# Reshaping a helical minibinder against a metal-binding protein

The target, a metal-binding protein or one domain of it: MNTELKEKLISKAEEMGVVDIVSFTVDQIEFDSRTLLKCMFGCEDWGNGNTCPSRPGSLKPWEYRKIFEEYSWGVIVHTNDKKLSQKISYELEELAFREGCYFAFSLSDCALCSECAGFNDESCRFPKQARPAFHSVGIDVFKTVRKFGLPIETLKKADEEKNWYSAVFVK

The starting 78-residue binder: GEEEELIEKAEELFEEFGLPPPPPEFSDLEDLAESFVEQMTEEKVRKLYEKILSDPEFRRVMQLFLRNSPSFYRFFFQ

Structure prediction before any mutation:
């Protein structure tokens, strides 16, 4: 793990208003192909979103796992805002790329648009920035973030802060 | 009714996906659906994925079935 790069990533996230950021080694990620059941049967937008695993050419959890197992480390980003969570992880991916990690890859629930172009059967407006979510790539975000003592709950009251997670596989 | 149809469909699902027949004490949808989810392997998830791409009716039946499993919900509640 490059300690200097890790410190740069943490500092950048803090400048952007992250709530928590932690580094991980890949063995701390809870891979479970059953997370895809959420996409297939629990998502109202199955077949429609441009980052949906129903899309032709989309990699599946069993394919993503093989890719992610080639990485050594990364960071998990915790915010209270879905858009901020994605913005931070994308910026950290870009920073890692500039620092020589040319395969840095982020995960986020996509929030680039107010409404995904795919809902109207149109191509993604931001194809270079859009990233898949944890559950679509076979990562159990519940078990994973709980290893770091980070908050994740099944339900939140309307007036409570929500916990949004994103990640960057660095190298 | 719908519940009885889903219970019958559960037997077909268990057989189709190579699961042992549910024990007789698993008499309601919650027990059946939870057992199905708990026994899902990567190979079986792949089979589900491939099947729903060409069969929207199967997907709808599975949605109705899996909503009875508490374990299913942990995958999309934060």
């Amino acid at each position: 793990m490059n300690t200097e790069l890790k410190e740069k990533l943490i500092s950048k996230a803090e400048e952007m208003g992250v709530v928590d950021i932690v580094s991980f080694t890949v063995d701390q990620i809870e891979f479970d192909s059953r997370t895809l059941l959420k996409c297939m049967f629990g998502c109202e937008d199955w077949g429609n979103g441009n980052t949906c695993p129903s899309r032709p050419g989309s990699l599946k959890p069993w394919e993503y796992r093989k890719i992610f197992e080639e990485y050594s480390w990364g960071v998990i980003v915790h915010t209270n805002d879905k858009k901020l969570s994605q913005k931070i992880s994308y910026e950290l991916e870009e920073l890692a790329f500039r620092e020589g990690c040319y395969f840095a890859f982020s995960l986020s629930d996509c929030a680039l648009c107010s409404e995904c172009a795919g809902f109207n059967d149109e191509s993604c407006r931001f194809p270079k920035q859009a990233r898949p979510a944890f559950h679509s790539v076979g990562i159990d975000v519940f078990k994973t973030v709980r290893k770091f003592g980070l908050p994740i709950e099944t339900l939140k009251k309307a007036d409570e802060e929500k916990n949004w997670y994103s990640a960057v596989f660095v190298k | 009714g719908e519940e009885e149809e889903l219970i019958e469909k559960a037997e077909e699902l268990f057989e189709e996906f190579g699961l042992p027949p549910p024990p007789p004490e698993f008499s309601d949808l919650e027990d059946l659906a939870e057992s199905f989810v708990e026994q899902m392997t990567e190979e079986k998830v792949r089979k589900l994925y491939e099947k729903i791409l060409s069969d929207p009716e199967f997907r709808r039946v599975m949605q109705l079935f899996l909503r009875n499993s508490p374990s299913f919900y942990r995958f999309f509640f934060q």

The site centered on a target helix and loop running from S33 to W46, with K60 and W62 on one flank and I152 to N163 on the other. The binder laid helices 3, 4 and 5 over it and extended its tail toward the second flank. All structures and outcomes here were computed, and none was tested experimentally.

Each mutant was compared with the template, the best design up to that point. Changed residues are the binder's, and their contact partners are the target's.

## V37->Y + V45->Y + L53->D

V45 sat against S33, R34 and L36, while V37 grazed R34 and L53 grazed W46 and S54. The mutant was predicted to bind far less tightly than the template. It could not be placed reliably, so crowding by tyrosine at 45 is only a guess.

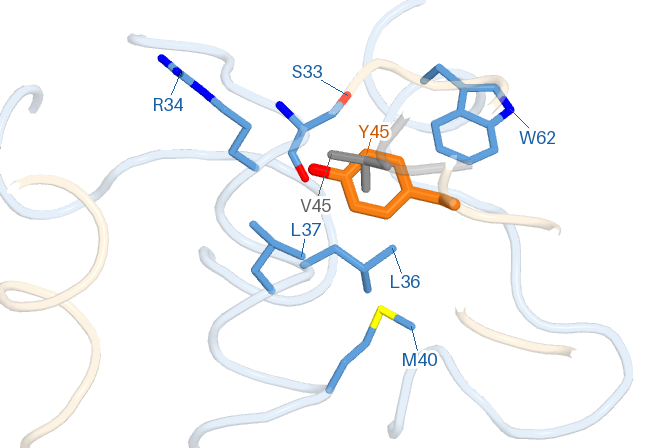
V45->Y near target S33, R34 and L36, with the old side chain gray, the new one orange and target residues blue. These views use one predicted model apiece and draw its polar contacts as dashes; the discussion ignores those that don't recur across predictions.

## R59->K + L66->Y + F76->I + F77->W

R59 hydrogen-bonded to the M40 and C43 backbone. L66 touched F41, F76 met K38 and G42, and F77 met T154 and L155. With these changes, predicted binding was much worse, and no dependable complex emerged. Lysine may have been unable to reproduce arginine's hydrogen bonds.

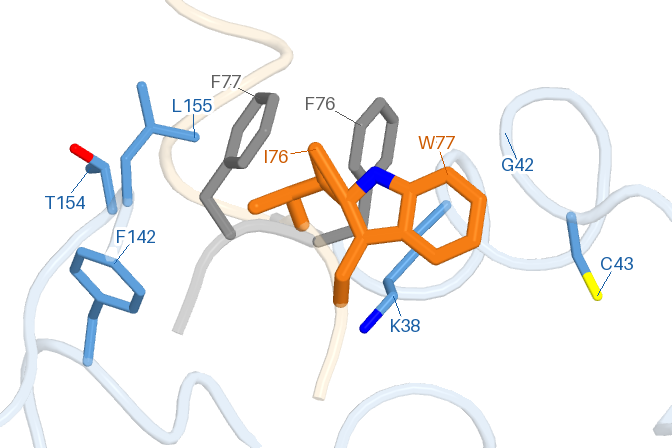
F77->W and F76->I, laid onto the template's pose, near target K38, G42, T154 and L155.

## M62->I + F72->Y + F76->M

M62 touched F41, F72 covered L37 and F41, and F76 lay along K38 and G42. The model suggested lower affinity. Y72 added hydrogen bonds to the F41 and G42 backbone, but M76 lost K38, and binder E42 lost its bond to S33. The new polar contacts apparently did not offset the losses.

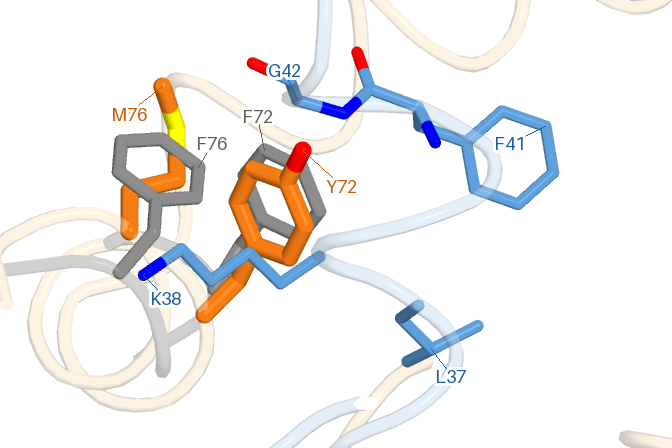
F72->Y and F76->M beside target L37, K38, F41 and G42.

## E38->S + E42->D + L48->W + L66->P

E38 brushed R34, E42 engaged S33 and W62, and both leucines rested on F41. This mutant was expected to bind far more weakly, and its position was uncertain. Proline probably disrupted helix 4, and tryptophan may have been too large for position 48.

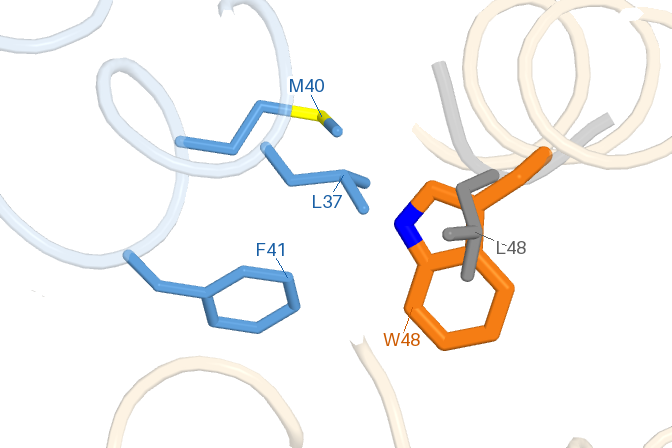
L48->W near target L37, M40 and F41.

## E42->D + R46->Q + Q63->K

E42 hydrogen-bonded to S33 and, like R46, touched W62. Q63 bonded to the F41 backbone. With these changes, the binder was predicted to bind better, and the mutant became the template.

D42 kept the S33 bond, Q46 stayed on W62, and K63 kept F41 contact without the hydrogen bond. Binder V37, E38 and V45 gained contacts with L37, R34 and W62 respectively. Shorter side chains may have let helix 3 settle differently, though no change was tested alone.

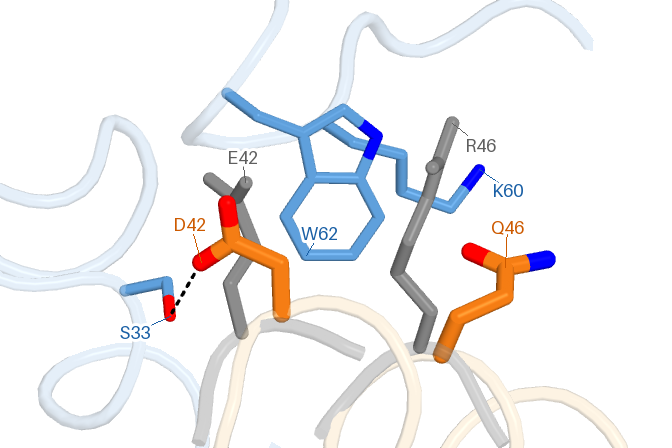
E42->D and R46->Q near target S33, K60 and W62.

## V45->L + L48->V + I52->A + R67->N

V45 touched R34, L36 and W62. L48 and I52 lay over M40 and F41, with I52 also reaching W46, while R67 had no steady partner. The model suggested higher affinity, and all these changes were carried into the new template.

L45 now spanned S33, R34, L37 and W62, and the A52 backbone hydrogen-bonded to W46. Binder L53 engaged W46 and S54, and F58 reached F41. Trimming 48 and 52 plausibly let their neighbors approach this hydrophobic ridge.

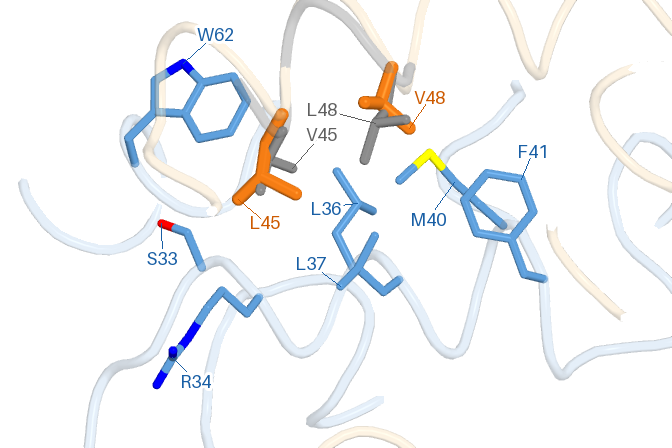
V45->L and L48->V against target S33, R34, L37, M40, F41 and W62.

## P20->T + L53->M + F77->P

P20 had no steady partner, L53 touched W46 and S54, and F77 touched I152 and E153. The mutant was predicted to bind about as well as the template, which was retained. M53 kept the same partners and P77 met V141 and I152, suggesting some tolerance at both positions.

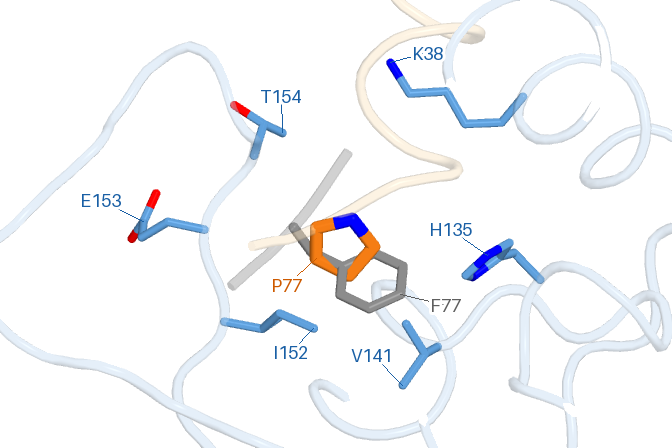
F77->P near target V141, I152 and E153.

## V48->A + Y49->I + A52->M + R59->H

V48 and A52 covered M40 and F41. Y49 lay among M40, W46, P53, S54 and K60, hydrogen-bonding to the P53 backbone, and R59 held the M40 and C43 backbone. Predicted binding became much worse.

I49 lost W46, P53 and S54, H59 lost C43 and W46, and A48 scarcely reached M40. Binder L53 also disengaged, so the grip around W46 had probably loosened.

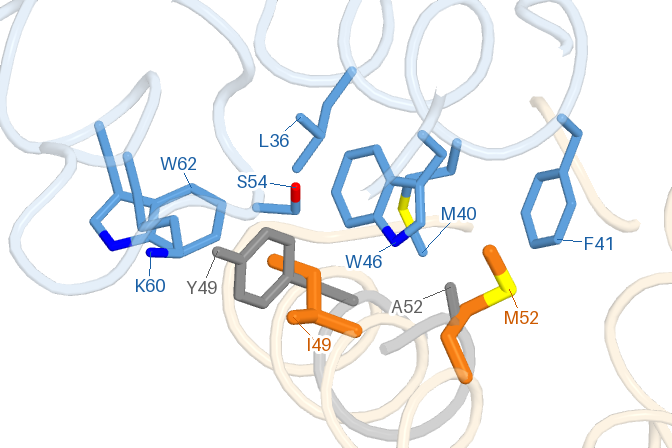
Y49->I and A52->M near target M40, F41, W46, S54 and K60.

## Y49->I + L66->V + F72->M + F75->P

Y49 bridged W46 and the P53 loop, L66 and F72 flanked F41, and F75 lay along R34, T35 and K38. The model suggested far lower affinity. I49 again failed to reach W46 and P53, and P75 gave up R34 and T35. A short, branched side chain seemed a poor substitute for the tyrosine, although proline may also have distorted helix 5.

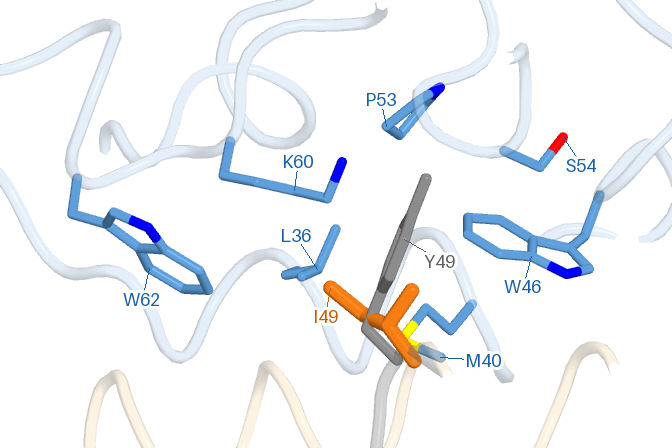
Y49->I near target L36, M40, W46, P53 and K60.

## E38->Y + L45->M + F58->M + Q78->W

The E38 backbone bonded to R34, L45 spanned S33 to W62, and F58 touched F41. Q78 hydrogen-bonded to D109 and rested on W164. The mutant was expected to bind less tightly. W78 lost D109 and only grazed W164, while M45 traded S33 for L36. Either could have contributed.

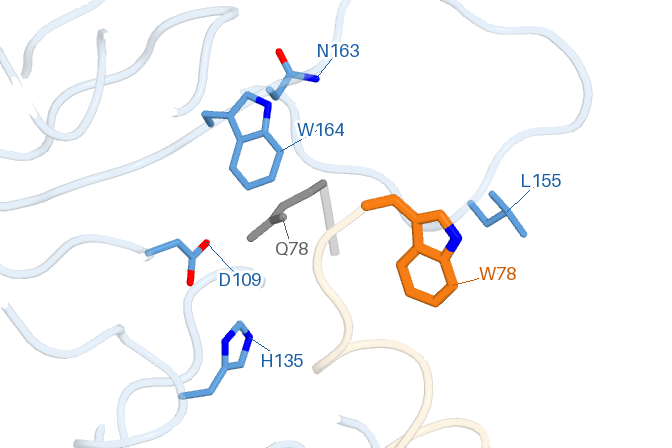
Q78->W near target D109 and W164.

## V37->K + R74->Y + F76->L

V37 touched L37, and F76 met K38 and G42. R74 formed a salt bridge with D140 and touched F142, though it sat near the positive R34 and K143. Predicted binding was much worse.

L76 kept its partners, but Y74 reached only T154, and K37 exchanged L37 for a backbone bond to R34. Losing the salt bridge and hydrophobic contacts together was the likely cost.

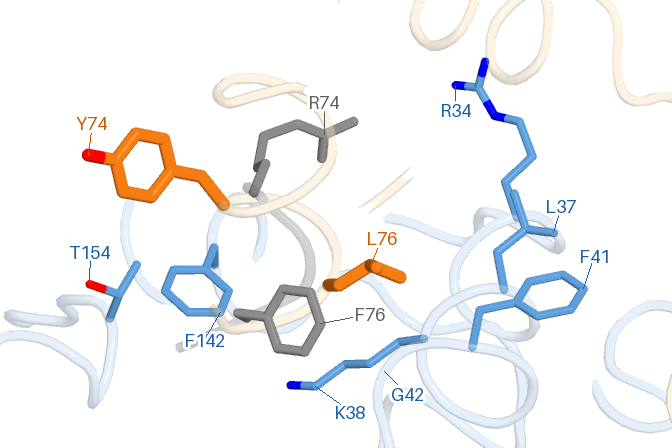
R74->Y and F76->L near target R34, K38, G42, F142 and T154.

## Y49->F + R59->Y + F75->R + F77->Q

Y49 bonded to the P53 backbone and R59 to that of M40 and C43. F75 covered R34, T35 and K38, and F77 touched I152 and E153. The model suggested reduced affinity.

F49 kept the ring contacts but, lacking a hydroxyl, lost the hydrogen bond. Y59 lost C43, and R75 and Q77 made only glancing contact. The penalty was milder than in the I49 mutants, consistent with a ring mattering there.

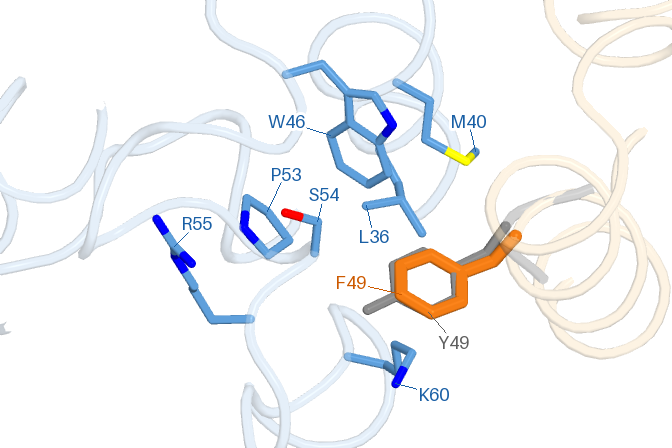
Y49->F among target M40, W46, P53, S54 and K60.

## E38->K + D42->Y + Q46->N

The E38 backbone bonded to R34, D42 bonded to S33, and both D42 and Q46 touched W62. The mutant was predicted to bind more weakly. Most contacts survived, but Y42 made no hydrogen bond to S33. That loss, or a lysine near R34, may have been responsible.

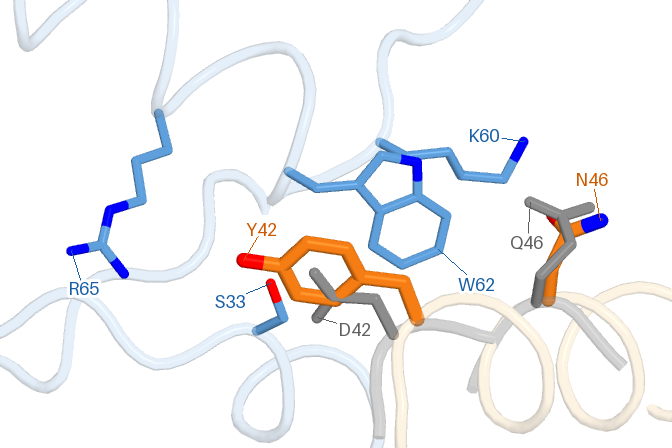
D42->Y and Q46->N near target S33 and W62.

## D42->L + Q46->F + F75->E + F77->Y

D42 and Q46 bordered W62, with D42 also bonded to S33. F75 lay along the target helix, and F77 met I152 and E153. With these changes, predicted binding worsened.

L42 lost S33. E75 left the helix and paired with K143, but sat near the negative D140, whose salt bridge to binder R74 disappeared. The new ion pair apparently did not compensate.

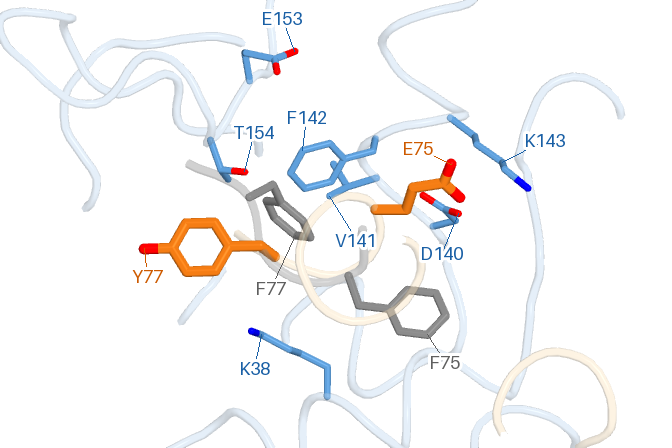
F77->Y and F75->E near target K38, D140, F142 and K143.

## Y49->E + R59->M + K63->E + F72->A

Y49 and R59 flanked W46 and hydrogen-bonded to target backbone. K63 touched F41 and paired with E44, and F72 covered L37 and F41. The model suggested far lower affinity.

E49 gained bonds to S54 and K60 but abandoned W46 and P53. M59 made no hydrogen bonds, E63 lost the salt bridge, and A72 had no steady contact. Several anchors probably failed at once.

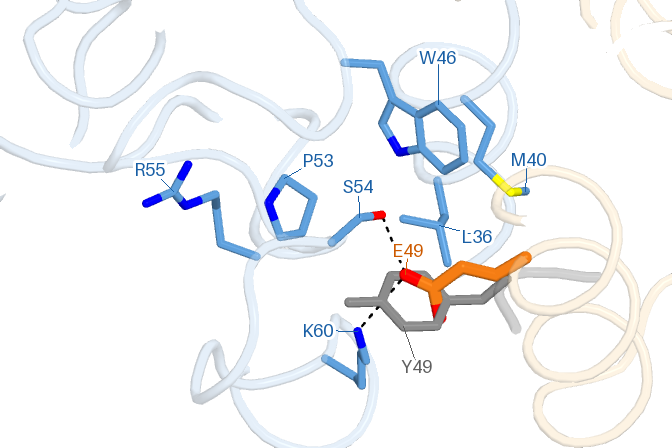
Y49->E near target M40, W46, P53, S54 and K60.

## The final design

The best design carried E42->D + V45->L + R46->Q + L48->V + I52->A + Q63->K + R67->N. Its interface was modelled confidently, and it was predicted to bind better than the start.

Its sequence: GEEEELIEKAEELFEEFGLPPPPPEFSDLEDLAESFVEQMTDEKLQKVYEKALSDPEFRRVMKLFLNNSPSFYRFFFQ

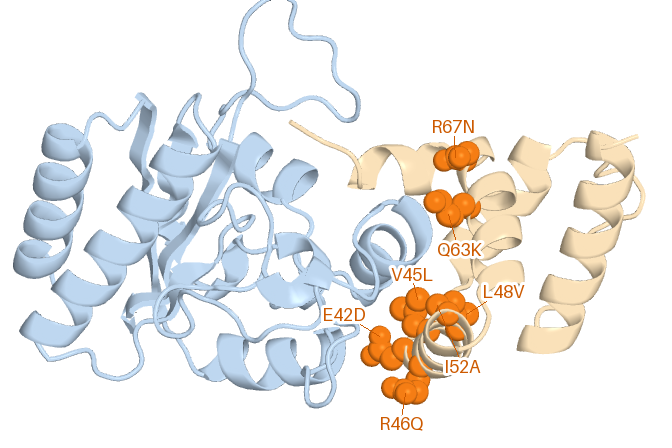
The final complex, with the target pale blue, the binder pale orange and changed side chains as orange spheres.

## What this target wants

The predictions favored a hydrophobic collar around target F41, built from binder V48, A52, F58, M62, L66 and F72. On helix 3, they favored leucine at 45 with small residues at 48 and 52. Y49 and R59 combined broad contact with hydrogen bonds to target backbone, and every mutant replacing either fared worse.

At the edges, the favored arrangement had a short hydrogen-bonding residue at 42 for S33, positive residues at 63 and 74 for E44 and D140, phenylalanines at 75 and 76 near K38, and glutamine at 78 for D109. Positions 53 and 77 looked more forgiving.

The predictions argued against prolines in the contacting helices, bulky aromatics at 45 or 48, and trading interface rings for charges. Because changes always came in groups, each of these preferences remains an inference.